What stands out on this face of the target is a glutamate in an exposed loop, with a proline just before it and a glycine and a lysine just after. It puts a negative charge at one edge of a site that is otherwise largely greasy, with leucines and a histidine on the neighbouring helices. The target is methylated-DNA--protein-cysteine methyltransferase from core chlorophytes (possibly one domain of it), a member of a family that repairs alkylated guanine in DNA. The binder is a 69-residue helical minibinder.

Every structure here is a model, and every verdict on binding is a prediction drawn from how good the interface looks, with no experiment behind it.

Target sequence: MVATASDGEKRQRPPTQHEQNVYKACSLIPEGKVSTYGALATILKSAPRAVGQALKRNPFAPEVPCHRVVSSSLHIGGFNGTWGKTSQVARKKEMLLMEDVSFETEDTVSATSVIPCAALAKLYNLHELSCKQPEDCQI

Starting design: SPVAEFLSLIAEDEEVAEMFINNPKLVEFLKNPENRREIRDEVREARAAKSRRERRELILDFMQDILAQ

A model of the two together, with the target as the first chain:
């Protein structure tokens, strides 16, 4: 599964409702900013581990920008700063740097680049209230 | 989705996002499906801009046009 999956590829396992909600909330994170697994979990009344699993399975990158989601410590190496594979972390950092995200240390995003949870929650709620047509709410 | 793309664009600047979200006329414009083509066209124009600064200016102009109606 890839970003922008077409109707001709409909044999791909479709996202669950929870996964769709994660991808919708993630898609609202603007270029140049990041959010956290915890913030998304709070917005969706979910758990950070469940959010992380949904984002691992994200078939819509980079339109659904899972690279903009980091741990609560703002470390780019997985949940709670746990390191993933080094090459994946390097690619995530490159994407964030191209978007002008600021880093406090080598692998820690600056707090100034974080969209506040409350702000993202407002955007998510407005999006849900505004999307009445299926084509307007597609991932 | 055009609405998600538009919201992501306004969120690039927190002050612009707050102005939009806190203005009932702007919120109602976004929620009205009859305005969806205009939102899609604004997203297309903003994506063609060279910089975030230009996108911000386009969005502010769009907001002013809505408020002038």
């Amino acid at each position: 599964m890839v970003a922008t999956a077409s109707d001709g590829e409909k044999r791909q396992r479709p996202p669950t409702q929870h996964e769709q909600n994660v991808y919708k909330a993630c898609s609202l994170i603007p270029e140049g900013k990041v959010s956290t697994y915890g913030a998304l979990a709070t917005i969706l009344k979910s758990a950070p581990r469940a959010v992380g699993q949904a984002l691992k399975r994200n078939p819509f990158a980079p339109e659904v920008p899972c690279h903009r989601v980091v741990s609560s410590s703002l470390h780019i190496g997985g949940f709670n700063g746990t390191w993933g594979k080094t090459s994946q972390v390097a690619r995530k950092k490159e994407m964030l740097l191209m978007e002008d995200v600021s880093f406090e240390t080598e692998d820690t995003v600056s707090a100034t680049s974080v969209i506040p949870c409350a702000a993202l929650a407002k955007l998510y709620n407005l999006h849900e209230l505004s999307c009445k047509q299926p084509e307007d709410c597609q991932i | 989705s055009p609405v998600a793309e538009f919201l992501s664009l306004i969120a690039e600047d927190e002050e612009v996002a707050e102005m939009f979200i806190n203005n009932p006329k702007l919120v109602e414009f976004l929620k009205n499906p009859e305005n969806r083509r205009e939102i899609r066209d604004e997203v297309r124009e903003a994506r063609a801009a060279k910089s975030r600064r230009e996108r911000r200016e386009l969005i502010l102009d769009f907001m002013q046009d809505i408020l002038a109606q």

The glutamate is the target's E31, in the loop I29-P30-E31-G32-K33. In the starting model, the binder's R52 formed salt bridges with E31 and D100 and an H-bond to the backbone of E99. The binder's first helix lay over the greasy part: V3 on H127 and C131, L7 on L28, L123, L126 and H127, S8 on L28, and A11 on P30. At the far edge, the binder's R36 paired with D136 and H-bonded to the backbone of S130. That was the first working design.

Variant 1: F20I

This swap was in the binder's second helix. F20 made no lasting contact with the target, so the change replaced an aromatic ring with a smaller, branched aliphatic chain away from the interface.

Following F20I, predicted binding to the target was sharply reduced, and the working design stayed as it was. The model no longer gave a placement it could trust. The target contacts don't explain that. F20 may matter to the binder's own packing, where losing the ring could hurt.

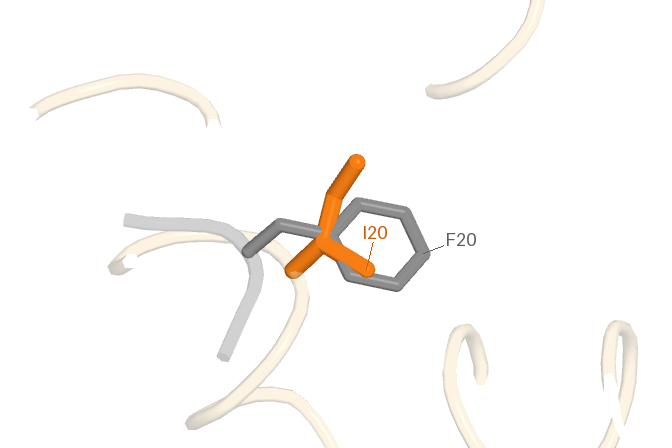
Close-up of F20I, with the old side chain in gray and the new one in orange; target residues would be blue, but none is close enough to be drawn. Each close-up shows one of several predicted models, with close polar atoms joined by dashes; the text counts only contacts that most of the models share.

Variant 2: R36Y

R36 sits in the binder's fourth helix. Its side chain H-bonded to the backbone of the target's S130 and made a salt bridge with D136. The swap put a tyrosine there.

Consider R36Y relative to the working design: the predicted affinity was lowered by a wide margin, so R36 was kept. No dependable docked arrangement came out of the model. The likely reason is charge, since tyrosine is neutral and can't form a salt bridge with D136.

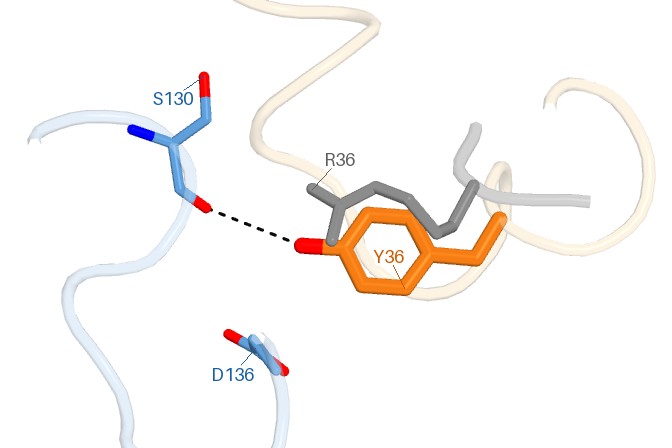
Close-up of R36Y near the target's S130 and D136.

Variant 3: A11M

A11, in the first helix, rested its small side chain against the target's P30. Methionine is much longer and more flexible, though still hydrophobic.

Per the model, binding after A11M moved a long way downward, and the working design didn't change. The predicted complex lost its definition, so there are no new contacts worth reading. My inference is size: a long side chain may not fit where alanine sat.

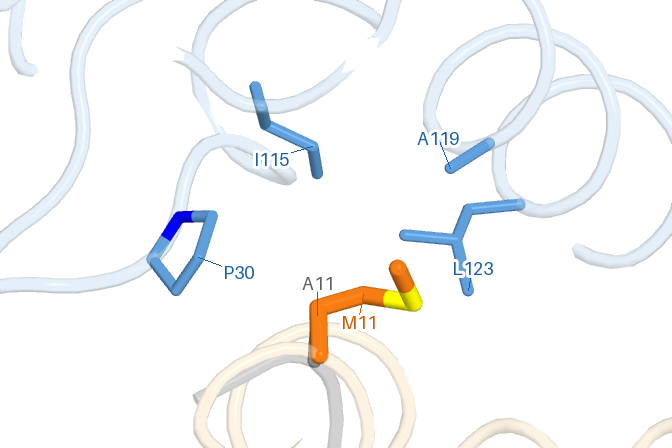
Close-up of A11M laid onto the earlier design's pose, with the target's P30, I115, A119 and L123.

Variant 4: R52K

R52, in the fifth helix, was the residue that met E31. It packed on E31, made salt bridges with E31 and D100, and H-bonded to the backbone of E99. Lysine keeps the positive charge but has a different head group.

The R52K variant was predicted to bind the target far less avidly than the working design, and R52 stayed. The model couldn't settle on how the two proteins fit together. Charge alone evidently wasn't enough in the prediction. Arginine can share more H-bonds at once than lysine, which probably matters for a residue serving several partners.

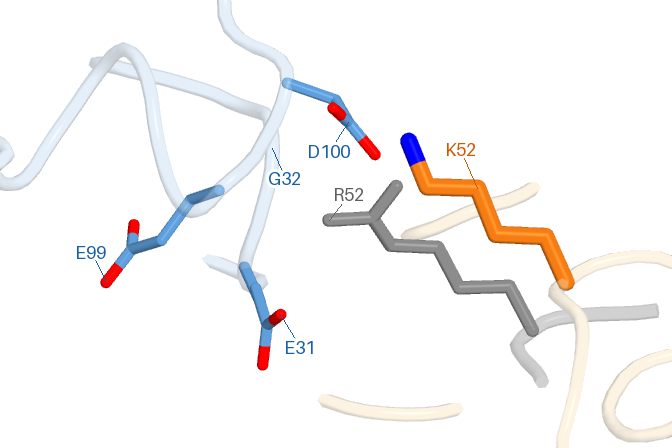
Close-up of R52K near the target's E31, G32, E99 and D100.

Variant 5: E12V

E12 is near the end of the first helix, with its negative charge close to the target's E31, which is also negative. On paper that looks unfavorable. The swap replaced it with valine, which is neutral and hydrophobic.

Following E12V, predicted binding was greatly reduced, and the working design kept its glutamate. Again the docked position became unreliable. Relief of the like-charge clash clearly didn't carry the day, and the contacts don't show why. One possibility is that a polar, charged side chain is needed here for something other than touching E31.

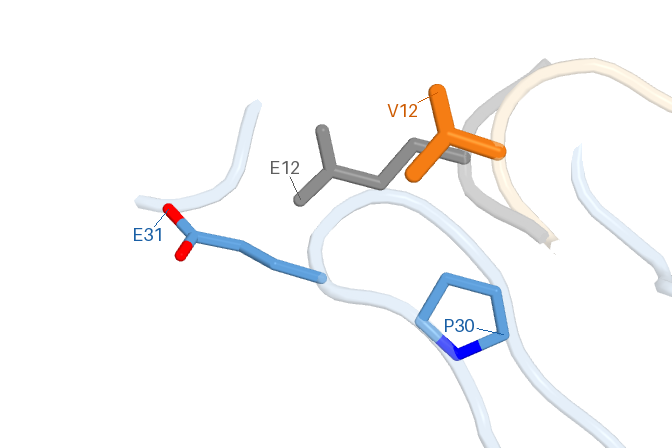
Close-up of E12V near the target's P30 and E31.

Variant 6: P24E

P24 is in the binder's third helix and had no steady contact with the target. The swap exchanged a rigid proline for a flexible, negatively charged glutamate.

Consider P24E against the working design: predicted affinity was raised, and the change was carried forward. The new E24 didn't touch the target either. Elsewhere, the salt bridge between the binder's E18 and the target's K122 dropped out, as did the packing of R52 on E31. So the contacts don't account for the gain. It may come from within the binder, because proline restricts a helix backbone in a way glutamate doesn't.

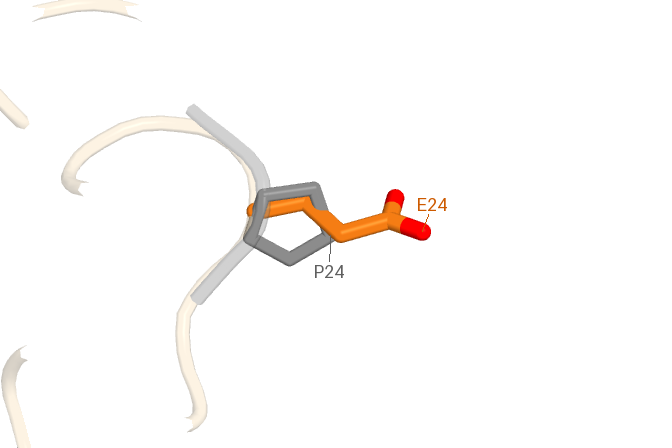
Close-up of P24E, with no target residue close enough to be drawn.

Variant 7: S8A

The working design now carried E24. S8, in the first helix, packed on the target's L28. Alanine is about the same size but lacks the hydroxyl.

Per the model, binding after S8A moved far downward, and S8 was retained. The pose fell apart as far as the prediction was concerned. Since size hardly changes, the missing polar group is the plausible culprit, though no H-bond to the target from S8 was seen at this stage.

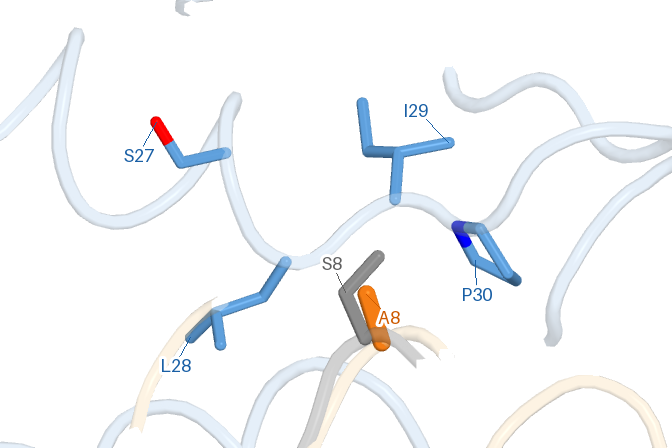
Close-up of S8A near the target's S27, L28, I29 and P30.

Variant 8: E14P

E14 lies at the start of the second helix and had no steady target contact in the working design. The swap brought in proline, which removes the negative charge and stiffens the backbone.

The E14P variant was expected to bind much less avidly than the working design, so E14 stayed. The model offered no trustworthy complex. Direct contacts don't explain it; proline's rigidity may have disturbed the local backbone.

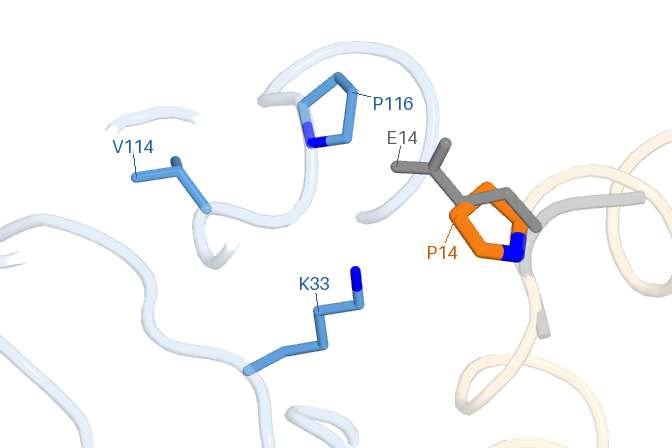
Close-up of E14P near the target's K33, V114 and P116.

Variant 9: E12D

Back at position 12, the glutamate now packed on P30 while still sitting near the like-charged E31. Aspartate keeps the charge and shortens the side chain.

Following E12D, predicted binding was strongly reduced, and E12 remained in the working design. As with valine, the model lost its hold on the pose. Here the charge was preserved, so length is the natural suspect: the shorter side chain may not reach what glutamate reaches. Taken with E12V, position 12 seems to want both the charge and the length.

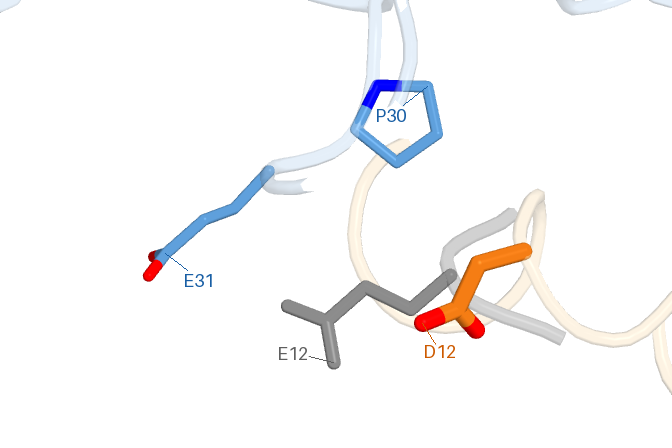
Close-up of E12D near the target's P30 and E31.

Variant 10: L30M

L30, in the third helix, packed on the target's L126. Methionine is also hydrophobic, but unbranched and more flexible.

Consider L30M relative to the working design: modelled affinity was lowered by a large step, and L30 was kept. M30 still packed on L126, but the binder shifted in its seat. S1 gained an H-bond to S130, V3 moved onto L126, and the backbone of A11 H-bonded with the backbone of E31. In exchange, V3 let go of H127 and C131, and L7 let go of L123. The local contact doesn't explain the drop. The more flexible side chain may simply hold the pose less firmly.

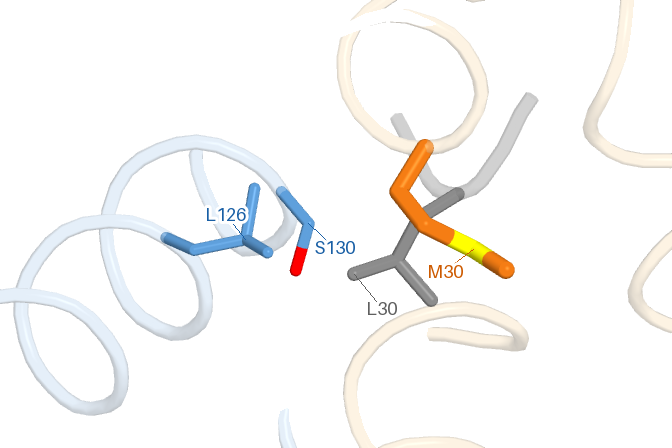
Close-up of L30M near the target's L126 and S130.

Variant 11: L7T

L7 is in the middle of the first helix, packing on L28, L123 and H127 of the target. Threonine is smaller and carries a hydroxyl.

Per the model, binding after L7T went steeply downward, and L7 stayed put. T7 kept its contact with L123 and H127 but lost L28, and the pose shifted. S1 picked up an H-bond to S130, A4 packed on H127, and A11 packed on L28, while V3 left H127 and C131 and S8 left L28. The simplest reading is that a smaller, more polar side chain fills a greasy patch poorly.

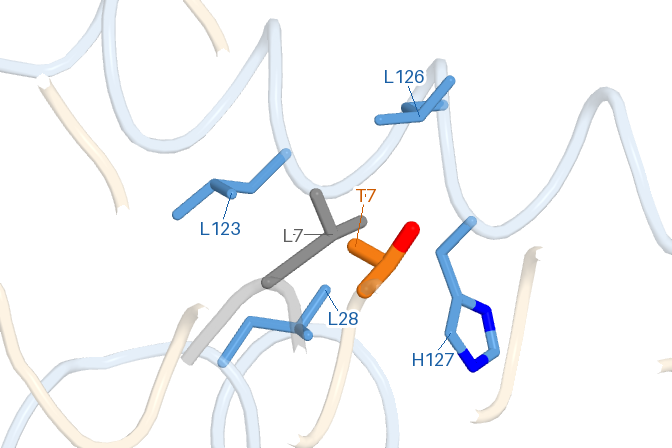
Close-up of L7T near the target's L28, L123, L126 and H127.

Variant 12: S1D

S1, in the loop at the binder's start, H-bonded to the target's H127. Aspartate adds a negative charge and a little bulk.

The S1D variant was predicted to bind far less avidly than the working design, and the serine was kept. Yet D1 still H-bonded to H127 and packed on it as well, and A4 also came to rest on H127. Only V3's packing on C131 was lost. Those contacts don't explain so large a fall. The added charge is one suspect, with the target's own acidic D136 nearby.

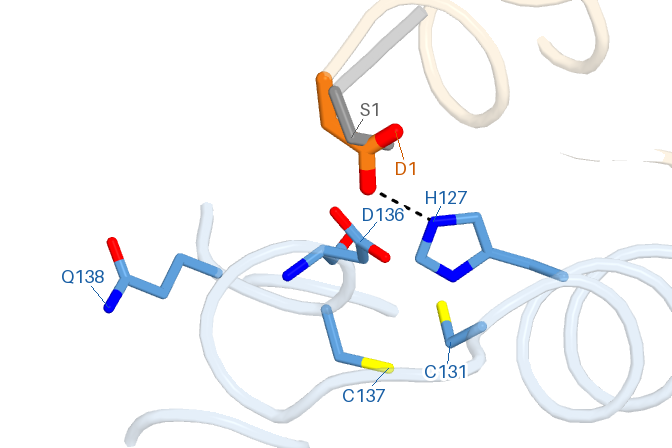
Close-up of S1D near the target's H127, C131, D136, C137 and Q138.

Variant 13: E5R

E5, in the first helix, had no steady contact with the target. The swap reversed its charge, from negative glutamate to positive arginine.

Following E5R, predicted binding to the target was enhanced by a large margin, and the arginine joined the working design. R5 made only glancing contact with the target's E63, and I21 gave up its packing on K122 and L123. Contacts alone would undersell this result. Charge is a reasonable inference: a positive side chain suits the neighbourhood of E63 better than a negative one.

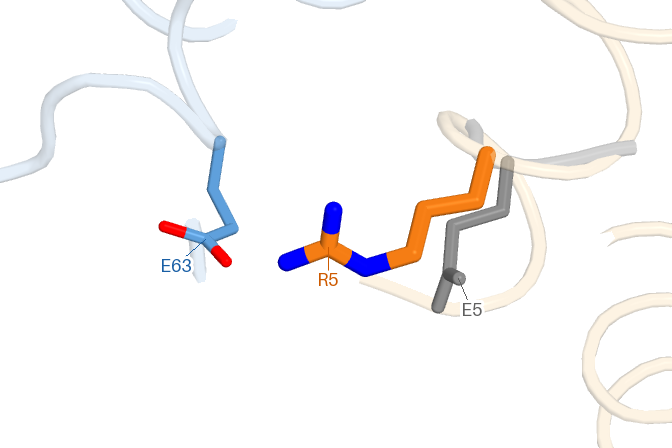
Close-up of E5R near the target's E63.

Variant 14: A4L

The working design now had E24 and R5. Next door, A4 grazed the target's S27, L28 and H127. Leucine is larger and just as hydrophobic.

Consider A4L against that design: predicted affinity was raised, and the leucine was carried forward. L4 packed on K24, S27, L28, H127 and I139. S8 gained an H-bond to the backbone of S27, and I21 packed on L123 again. S1 lost a backbone-to-backbone H-bond with Q138, and V3 lost C131. The likely reason is greasy surface: leucine covers what alanine only brushed.

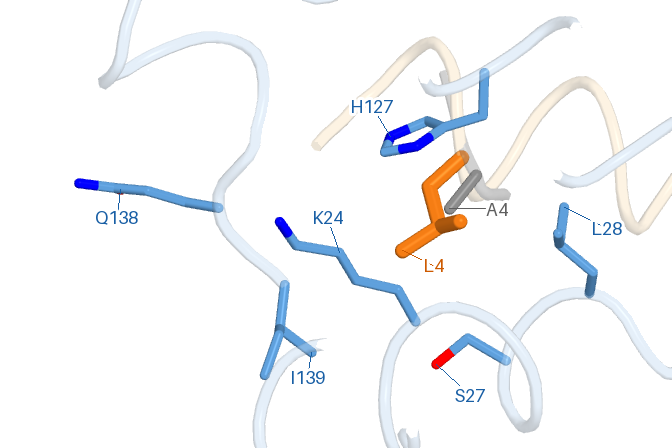
Close-up of A4L near the target's K24, S27, L28, H127, Q138 and I139.

Variant 15: F20I, second time

The same swap came up again, now with E24, R5 and L4 in place. F20 still had no steady target contact.

Per the model, binding after F20I again moved far downward, and F20 stayed. The complex once more became too uncertain to interpret. The improved interface around it didn't rescue the swap, which fits the idea that the aromatic ring serves the binder itself, though the contacts can't prove it.

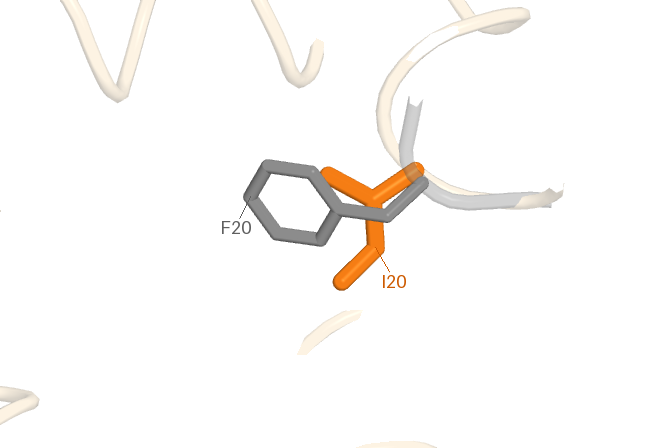
Close-up of F20I laid onto the earlier design's pose, with no target residue close enough to be drawn.

Variant 16: A11M, second time

A11 still packed on P30, and methionine was placed there again in the newer background.

The A11M variant was likely to bind much less avidly than the working design, so alanine held its place. This time there was a pose to inspect. M11 packed on P30, I115, A119 and L123, and the binder's R47 formed a salt bridge with E63. More contact came with a much poorer prediction, a good reminder that contacts aren't a score. The extra length may still fit badly at this spot.

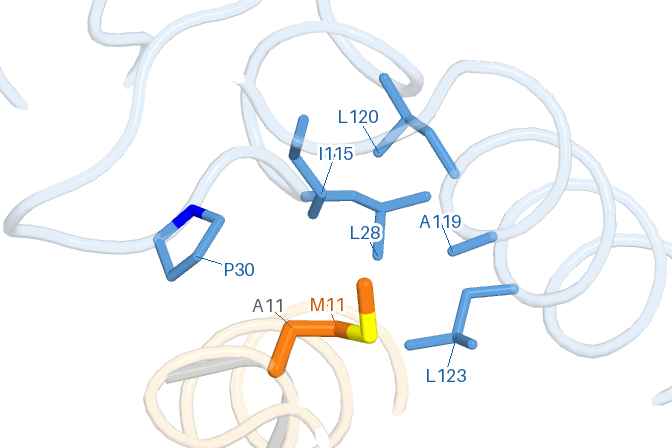
Close-up of A11M near the target's L28, P30, I115, A119, L120 and L123.

Variant 17: V27A

V27, in the third helix, only grazed the target's L126. Alanine trims it further.

Following V27A, predicted binding was essentially unaltered, and the working design kept valine. A27 grazed L126 in the same way. I21 packed on A119 and K122, and K31 packed on L129. Meanwhile S1 lost its H-bond to the backbone of D136, L4 lost S27, and S8 lost its H-bond to the backbone of S27. A side chain that touches so little probably has little to lose by shrinking.

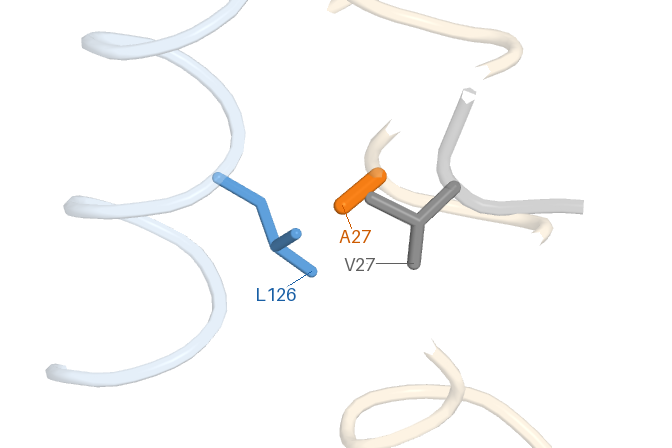
Close-up of V27A near the target's L126.

Variant 18: S1T

In the working design, S1 H-bonded to the backbone of the target's D136. Threonine keeps the hydroxyl and adds a methyl group.

Consider S1T relative to the working design: its predicted affinity was lowered, plainly though not drastically, and S1 remained. T1 packed on Q138 instead of making the H-bond, and R52 lost its H-bond to the backbone of E31. The extra bulk may have kept the hydroxyl from its old partner.

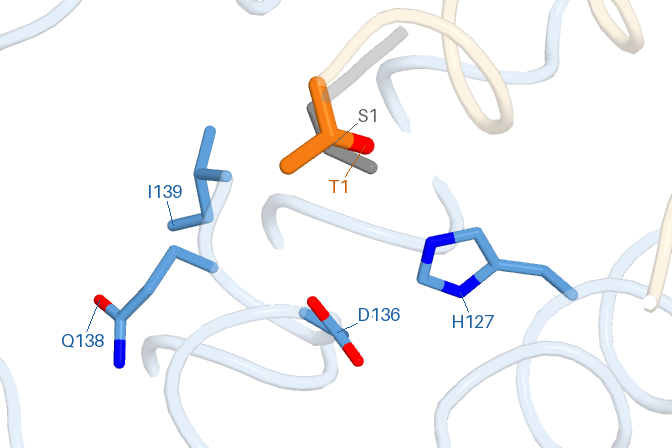
Close-up of S1T near the target's H127, D136, Q138 and I139.

Variant 19: A17I

A17, in the second helix, had no steady target contact. Isoleucine is much larger and hydrophobic.

Per the model, binding after A17I moved neither up nor down to any real degree, and the swap wasn't carried forward. I17 packed on L123, R5 packed on E63 and paired with it in a salt bridge, and E14 packed on P116. But L7 and I21 both lost their packing on L123. The new side chain probably took over surface that was already covered.

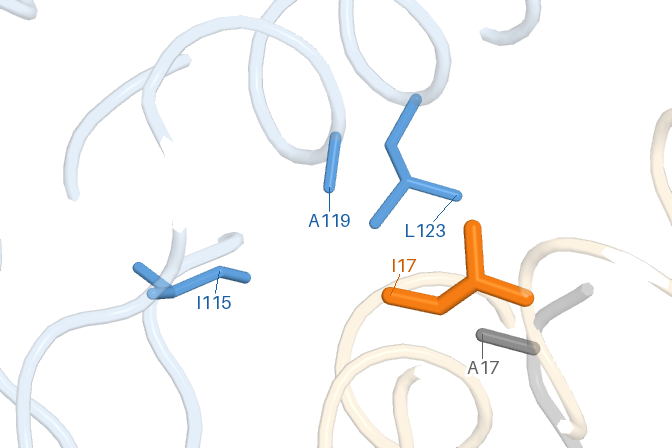
Close-up of A17I near the target's I115, A119 and L123.

Where it ended up

The overall best was the design carrying P24E, E5R and A4L, predicted to bind far better than the starting one.

Final design: SPVLRFLSLIAEDEEVAEMFINNEKLVEFLKNPENRREIRDEVREARAAKSRRERRELILDFMQDILAQ

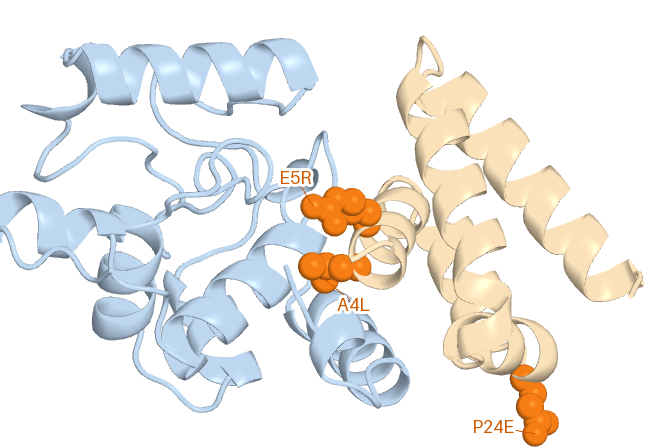
The whole final complex, with the target in pale blue, the binder in pale orange, and the side chains that differ from the start as orange spheres.

What this target wants from a binder

The predictions favor a greasy first helix over L28, L123 and H127. Leucine did well at position 4, where alanine was too small to cover much, and at position 7, where threonine fared badly. Leucine at 30, against L126, was also preferred to methionine.

Around that core, the charges need matching. Arginine at 52 serves E31, D100 and the backbone of E99, and lysine was no substitute. Arginine at 36 answers D136 and S130, and tyrosine couldn't replace it. A positive residue at position 5, near E63, was strongly favored over a negative one, even though the contact was slight.

Some positions call for restraint. Keep alanine at 11, since methionine failed in both backgrounds, and serine at 8. Keep serine at 1 too, where aspartate did much worse and threonine somewhat worse. Keep glutamate at 12 despite its closeness to E31; neither valine nor aspartate was tolerated, and the reason is still open.

Finally, don't ignore residues that never touch the target. F20 should stay aromatic as far as these predictions go, proline at 14 is best avoided, and replacing P24 with glutamate helped for reasons the contacts don't reveal. Positions 17 and 27 looked indifferent to the single swap modelled at each, so they are less promising places to look for gains.